A glutamate sat at the end of a helix, with a lysine, an arginine and another glutamate from an antibody gathered around its negative charge. It belonged to the target of this design run, a DUF2237 domain-containing protein from Acinetobacter, and the binder was an antibody Fv. All structures and binding effects here were computed rather than measured, so they could be mistaken.

Target sequence: MSIHPDPAINRLNVLGEPLSSCCFDPITGYFRNGFCHTATTDLGQHTVCAQMTSEFLSFSQKTGNDLITPLPEVGFPGLKPGDFWCICVTRWVEAYQEGFAPPVKVQACHQAMLSYVPLDVIMEYAV

Starting heavy and light chains: VH: EVQLQQSGAELVKPGASVKLSCKASGYNFTGYQNYWVKQRPGQGPEWIGEILHFLILKKFNEKFKSKATLTVDKSSSTAYIQLSSLTSEDSAVYYCSSKYLSRRGGIYKEYWGQGTTLTVSS VL: DVVMTQTPKFLLVSAGDRVTITCKASQSVEDLVAWYQQKPGQSPKLLIYYASNRMTGVPDRFTGSGYGTDFTFTISAVQAEDLAVYFCQQFDILSRTFGGGTKLEIK

Here is the predicted structure of the unmutated complex.
Amino acid sequence: MSIHPDPAINRLNVLGEPLSSCCFDPITGYFRNGFCHTATTDLGQHTVCAQMTSEFLSFSQKTGNDLITPLPEVGFPGLKPGDFWCICVTRWVEAYQEGFAPPVKVQACHQAMLSYVPLDVIMEYAV
Amino acid sequence: EVQLQQSGAELVKPGASVKLSCKASGYNFTGYQNYWVKQRPGQGPEWIGEILHFLILKKFNEKFKSKATLTVDKSSSTAYIQLSSLTSEDSAVYYCSSKYLSRRGGIYKEYWGQGTTLTVSS
Amino acid sequence: DVVMTQTPKFLLVSAGDRVTITCKASQSVEDLVAWYQQKPGQSPKLLIYYASNRMTGVPDRFTGSGYGTDFTFTISAVQAEDLAVYFCQQFDILSRTFGGGTKLEIK
Repeated sequence: MSIHPDPAINRLNVLGEPLSSCCFDPITGYFRNGFCHTATTDLGQHTVCAQMTSEFLSFSQKTGNDLITPLPEVGFPGLKPGDFWCICVTRWVEAYQEGFAPPVKVQACHQAMLSYVPLDVIMEYAV
Repeated sequence: EVQLQQSGAELVKPGASVKLSCKASGYNFTGYQNYWVKQRPGQGPEWIGEILHFLILKKFNEKFKSKATLTVDKSSSTAYIQLSSLTSEDSAVYYCSSKYLSRRGGIYKEYWGQGTTLTVSS
Repeated sequence: DVVMTQTPKFLLVSAGDRVTITCKASQSVEDLVAWYQQKPGQSPKLLIYYASNRMTGVPDRFTGSGYGTDFTFTISAVQAEDLAVYFCQQFDILSRTFGGGTKLEIK
């Protein structure tokens, strides 16, 4: 495994400010520390602090990303509408393409999200 | 004023390739999907595929996966379709469309170009 | 792939008549259906999205309904300017499929 400097490992949000927490209850993040921190080992790029909607949860389940069903063995609680969670950027983009993208907490979205989604698009979904 | 201006009619020989363009103006091109549709006379439209301005891969109708290549040039707000290995079956009007939808936002926007007639003649 | 079977293929009606066009999807597409009008020599125009929502500026005589596999498009009192071909489209996650179209002519 290679460890080297990478923009994905900084602690900045999409606005270039210090990354804010996403959610502690349920506790989220690739590192389960409440932040949408990322690393080169985070292949899914869990950089998007999204507020769950029933539409997004249903879409995600239909497309093979079941966010509803709890997986206690890996500490995944199952999500409900209104919950905040650090989701994979590609899953957010997939939902966006179909009109199901959830709103995001912009201050809690990691700067690495900008490699996939322009800031003006992100800001249209600010909560 | 929103406009999708498509390139002019094309007359090409079988086996050739052609690249058709669709230039957007009057709206923020970023964030819209670019659709391409084929329509032969007297028939319903066929969806070819779509590409989102800031995404690499989009969706294709399986029928057209090896026939069509979709690209976007951000700097000119122009979408392109390239059609390869042309046959008489590729003769049709080709429409571009630009679409933005957000179900929770209650937004459904859709713009169409005027169409480009492609004739493949031996 | 989802097949959209649209009926009828042709309608000849008088002004003021009620027109009903149906589309059947080969599998459930929920409410992810759009209805288009295409006048001669023109590009398609979106009238109805999400099965029942009218686009801004579309007159009230155009309505859509349905969920799952069965979808209906209605013109309650046809006018002369409604001469066109009408298409349904499904736009569920994996594909986009148009119906074969209905040519509407006015006596």

Numbering runs sequentially along each chain, rather than by an antibody scheme. Binder residues are marked heavy or light, and all others belong to the target.

That glutamate, Glu98, began in salt bridges with heavy Lys59 and light Arg96, with heavy Glu50 close by. Heavy CDR2 covered a hydrophobic patch around Tyr96, heavy CDR3 ran along Gly99 and Phe100, and light CDR3 reached Phe59 and Lys62. A script made each candidate by changing the best design so far, the parent.

Upon heavy G31M, L52I, L101N and S102T, the complex was predicted to form far less readily. No reliable pose emerged. In the parent, the heavy Gly31 backbone hydrogen-bonded to Tyr96, heavy Leu52 rested on the same residue, heavy Leu101 covered Glu98 and Gly99, and heavy Ser102 grazed Gly99 and Tyr125. Disturbing the fit around Tyr96 may have been costly, but the changes could not be judged separately.

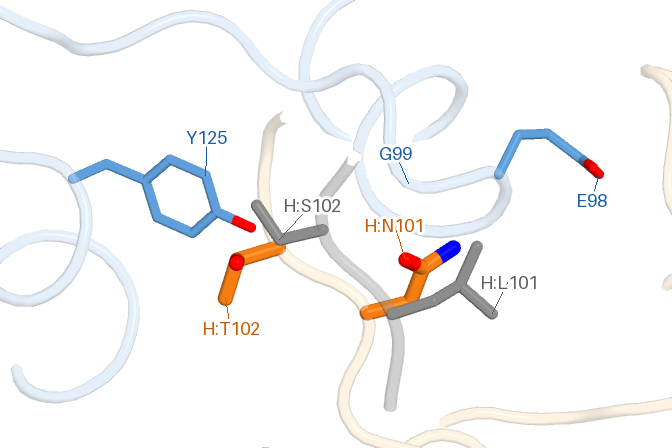
Heavy L101N and S102T beside Glu98, Gly99 and Tyr125, with old side chains in gray, new ones in orange and target residues in blue. Here and below, any dashes link polar atoms that lie close in one sampled model; the text counts only contacts that most of the models share.

Relative to the parent, light R96E weakened the modelled association. The salt bridge to Glu98 gave way to two negative charges side by side, a likely source of repulsion. Light Leu32 gained packing on Phe100, apparently too little to compensate.

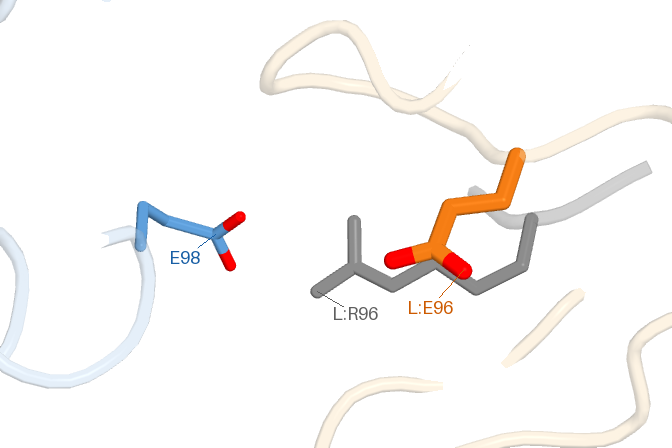
Light R96E next to Glu98.

One would expect the heavy T30I variant to bind about as tightly as the parent. Threonine and isoleucine both branch at the beta carbon, and both lay against Pro118. Trading a hydroxyl for more hydrocarbon seemed to add nothing here, so the parent stayed.

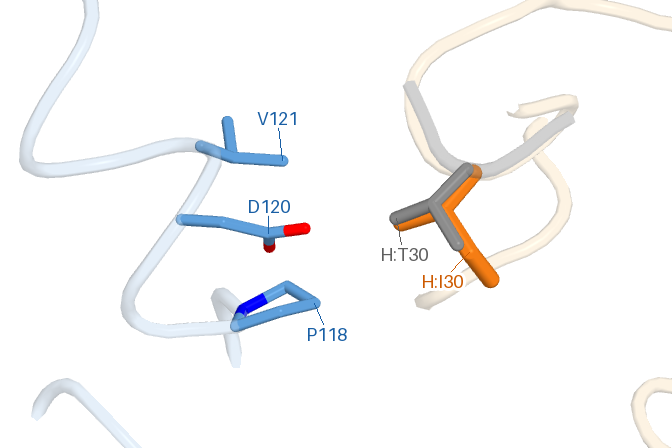
Heavy T30I with Pro118, Asp120 and Val121.

For heavy Y100L with light F91Q, I93V and R96I, the prediction was a large loss of affinity. The model could not place the antibody with confidence. Heavy Tyr100 had leaned on Tyr96 and hydrogen-bonded to Tyr125, light Phe91 had skimmed Glu98, and light Ile93 had touched Phe59 and Lys62. The new side chains could supply neither that hydrogen bond nor the light Arg96 salt bridge, and either loss could have contributed.

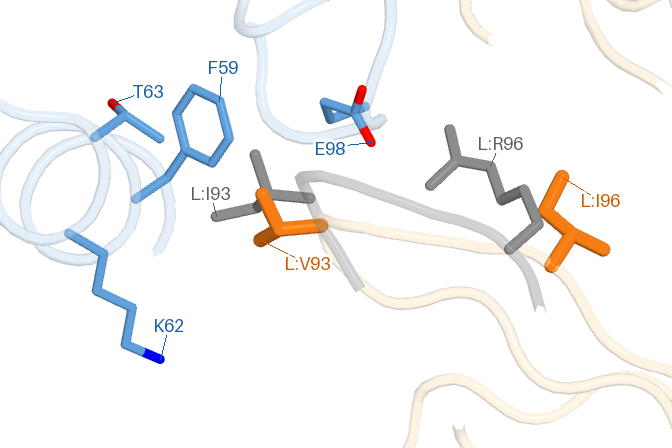
Light I93V and R96I with Phe59, Lys62, Thr63 and Glu98.

Predicted affinity after light I93K stood roughly level with the parent's. Packing on Phe59 and Lys62 was replaced by a positive charge near Lys62, which looked unfavorable. The contacts did not explain the tolerance, though flexible lysines can often turn their charges toward water. The change was not kept.

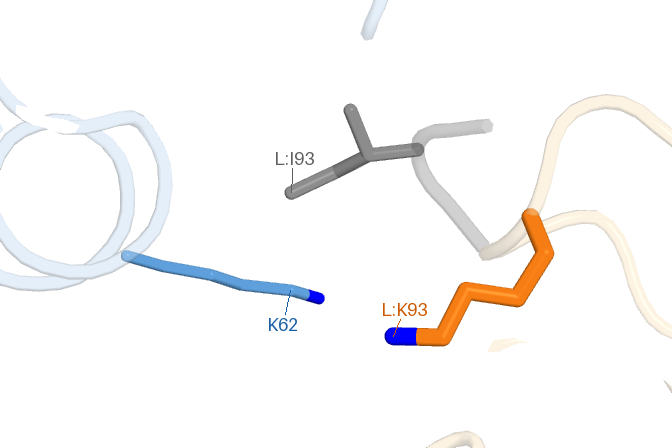
Light I93K near Lys62, with the old binder laid onto the new pose.

Here's what heavy L101Y and R104K with light E30Q and L32M did in the model: they lowered affinity. Heavy Tyr101 covered Glu98 and Gly99 as the leucine had, and light Gln30 remained at the fringe of Lys62. Heavy Lys104 and light Met32 settled onto Pro103 and Phe100, respectively, where their predecessors had only brushed the target. However, heavy Gln33 lost its hydrogen bond to the Gln97 side chain. That may have mattered, though no single change could be blamed.

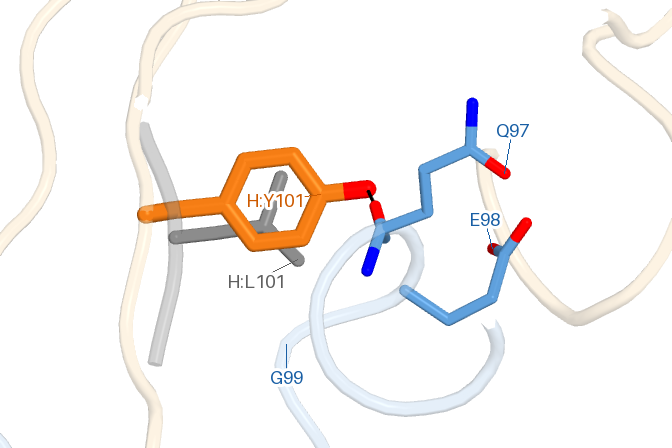
Heavy L101Y with Gln97, Glu98 and Gly99.

With light D92T, the complex was computed to form about as readily as before. The aspartate's salt bridge to Lys62 disappeared, the threonine only grazed Glu98, and light Ile93 slipped off Lys62. Exposed salt bridges often contribute little because water competes for both charges, which may have been true here. The parent was retained.

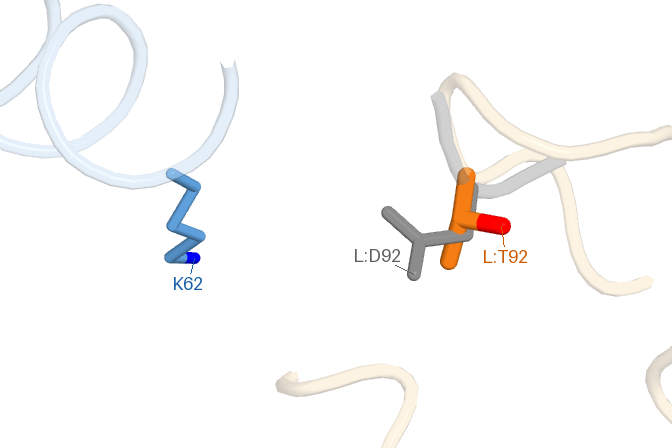
Light D92T near Lys62.

Heavy F54M weakened the predicted association relative to the parent. The phenylalanine had spanned Tyr96, Tyr116, Val117 and Pro118. Methionine kept Tyr96 and Pro118 and reached Val121, but let go of the others, while heavy Tyr100 lost its hydrogen bond to Tyr125. A broad, rigid ring probably suited this patch better than a slender, flexible chain.

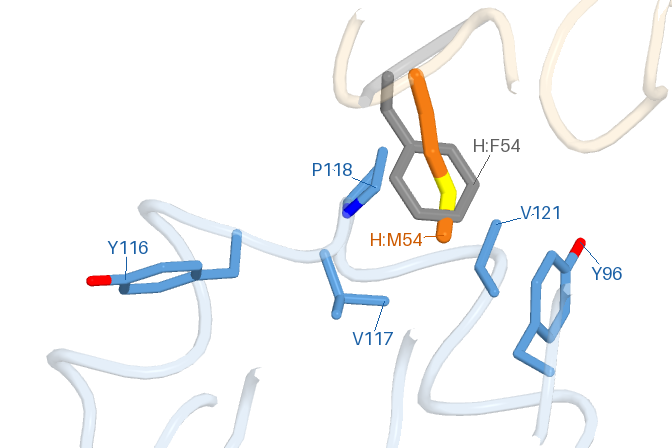
Heavy F54M among Tyr96, Tyr116, Val117, Pro118 and Val121.

The light R96F variant would be expected to bind far more weakly than the parent. It yielded no trustworthy pose. Like glutamate, phenylalanine could not form the salt bridge to Glu98, yet it fared worse than that charge reversal. Charge alone therefore seemed an incomplete explanation, and a bulky nonpolar ring may also have fitted poorly in such polar surroundings.

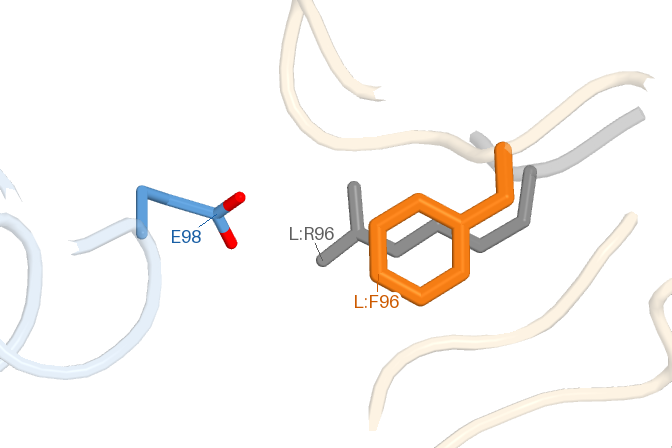
Light R96F beside Glu98.

Heavy G31A and F54S with light E30L and F91Y brought a steep predicted loss of affinity. The binding pose was left uncertain. Serine could hardly cover the patch that heavy Phe54 had filled, making it a plausible culprit. But heavy Gly31, which bonded to Tyr96, also changed, as did light Glu30 and light Phe91, which had faintly touched Lys62 and Glu98.

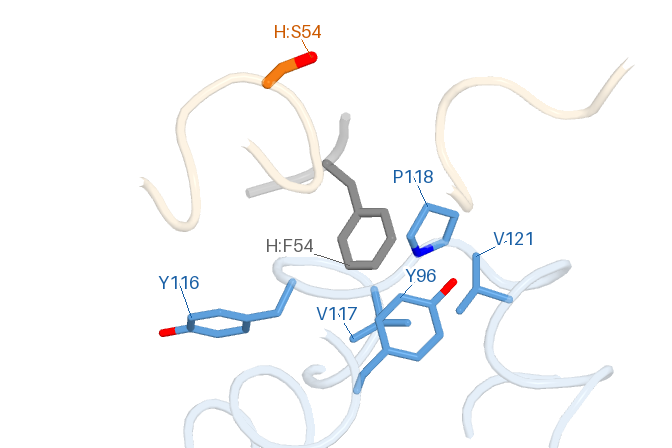
Heavy F54S with Tyr96, Tyr116, Val117, Pro118 and Val121, with the variant laid onto the earlier design's pose.

Computed affinity after heavy L52Y fell far below the parent's. The leucine had nestled against Tyr96, and with tyrosine in its place no dependable pose was found. The larger ring may not have fitted. The earlier candidate with isoleucine here had also lost its pose, consistent with a spot sensitive to shape, although it carried other changes.

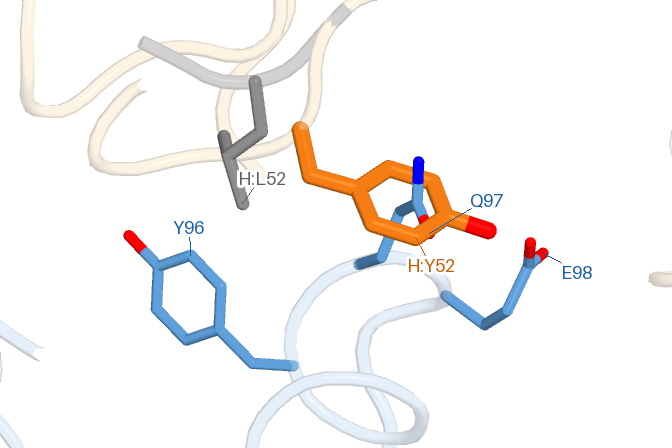
Heavy L52Y near Tyr96, Gln97 and Glu98, with the variant laid onto the earlier design's pose.

What heavy L57R did was raise the predicted affinity. The leucine had made no lasting contact with the target, whereas the longer arginine lay against Gln97 and hydrogen-bonded to it. That reach to a polar partner apparently outweighed the loss of the hydrogen bond from heavy Asn28 to Asp120. This candidate became the parent.

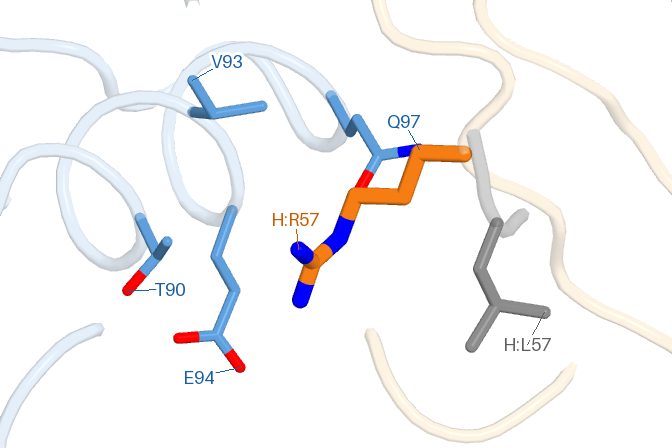
Heavy L57R with Thr90, Val93, Glu94 and Gln97.

Upon heavy R103K, the modelled complex formed more readily. Lysine preserved the charge, the backbone-to-backbone hydrogen bond with Gly99 and the packing on Phe100, so the local contacts did not explain the gain. Elsewhere, heavy Asn28 recovered its bond to Asp120, perhaps through a small shift in pose. The change was carried forward.

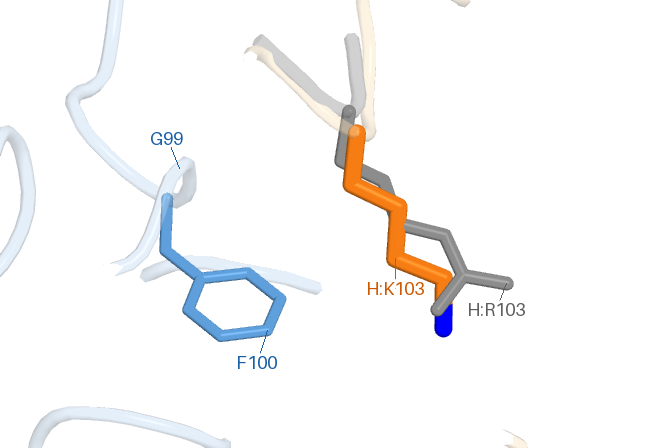
Heavy R103K with Gly99 and Phe100.

Relative to this parent, heavy L101R, S102Q and R104Y with light I93P strengthened the predicted association. Where leucine had simply covered Glu98 and Gly99, heavy Arg101 formed a salt bridge with Glu98 and hydrogen-bonded to the backbones of Gln97 and Glu98. Exposed carbonyls at a helix end are natural partners for arginine. Heavy Gln102 went beyond the serine's glancing contacts, bonding to the Glu124 backbone and resting on Tyr125.

Heavy Tyr104 gave up a salt bridge to Glu55 that the arginine had by then acquired, but spread over Thr53, Pro103 and Tyr125. Light Pro93 kept Phe59 and exchanged Lys62 and Thr63 for Glu98. Some contacts went, including heavy Phe54 on Tyr116 and the heavy Gln33 bond to the Gln97 side chain. The credit belonged to the changes as a set, and all were kept.

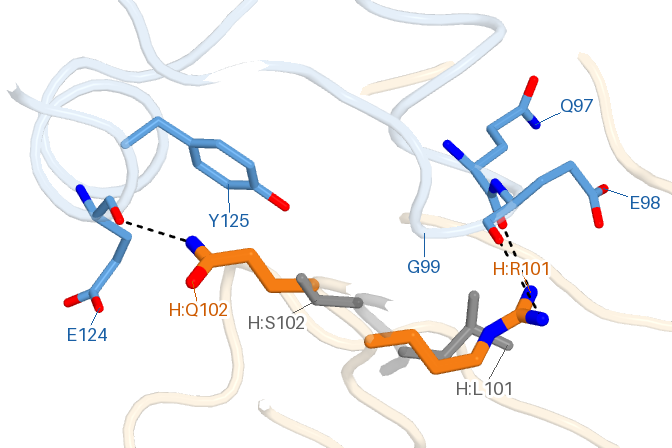
Heavy L101R and S102Q with Gln97, Glu98, Gly99, Glu124 and Tyr125.

One would expect the candidate with heavy G31S and Y104E plus light E30D and R96K to bind more weakly than its parent. Both light changes preserved the parent's salt bridges, to Lys62 and Glu98. Heavy Ser31 kept the backbone bond to Tyr96 and added a hydrogen bond to Glu124. Heavy Glu104, however, left Pro103 and Tyr125 and brought a negative charge near Glu55, while bonding to its backbone. Heavy Lys103 gained a salt bridge to Glu55, but heavy Arg101 and heavy Gln102 lost their bonds to the Glu98 and Glu124 backbones. An unsettled heavy CDR3 was a plausible cause, though none was isolated, and the parent stayed.

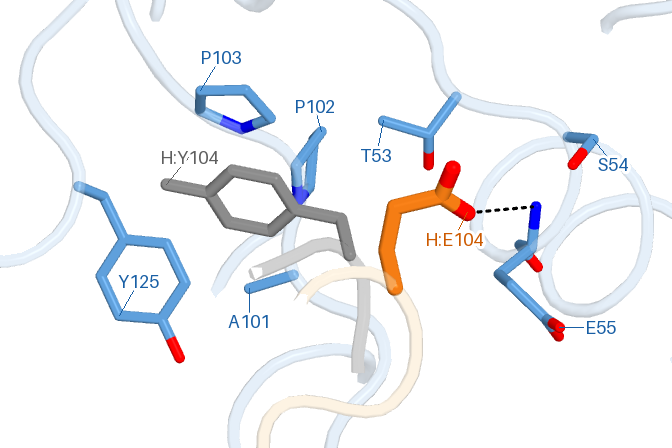
Heavy Y104E with Thr53, Glu55, Pro103 and Tyr125.

The best design overall carried heavy L57R, L101R, S102Q, R103K and R104Y with light I93P. It was predicted to bind far better than the start, with a confident interface, although heavy Arg57 no longer showed a steady contact.

Final sequences: VH: EVQLQQSGAELVKPGASVKLSCKASGYNFTGYQNYWVKQRPGQGPEWIGEILHFLIRKKFNEKFKSKATLTVDKSSSTAYIQLSSLTSEDSAVYYCSSKYRQKYGGIYKEYWGQGTTLTVSS VL: DVVMTQTPKFLLVSAGDRVTITCKASQSVEDLVAWYQQKPGQSPKLLIYYASNRMTGVPDRFTGSGYGTDFTFTISAVQAEDLAVYFCQQFDPLSRTFGGGTKLEIK

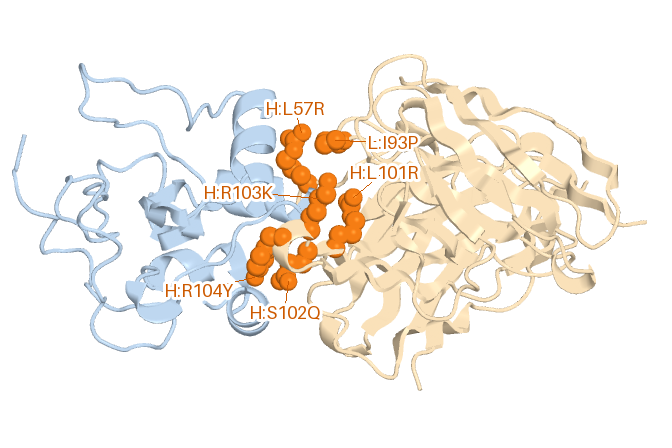
The whole final complex, with the target in pale blue, the binder in pale orange and side chains that differ from the start as orange spheres.

For this target, the predictions favored positive charge around Glu98, supplied by light Arg96, heavy Lys59 and heavy Arg101. Around Tyr96, they favored well-fitted hydrophobic side chains, with leucine at heavy 52 and an aromatic ring at heavy 54. Along heavy CDR3, lysine did best at 103, and the preferred combination had polar side chains at 101 and 102 reaching the target's backbone, plus tyrosine at 104. Arginine at heavy 57 helped when introduced, while heavy 30, light 92 and light 93 tolerated the single changes tried. The predictions argued against an acidic or bulky nonpolar residue at light 96, a larger ring at heavy 52, losing the ring at heavy 54 and, more tentatively, negative charge beside Glu55.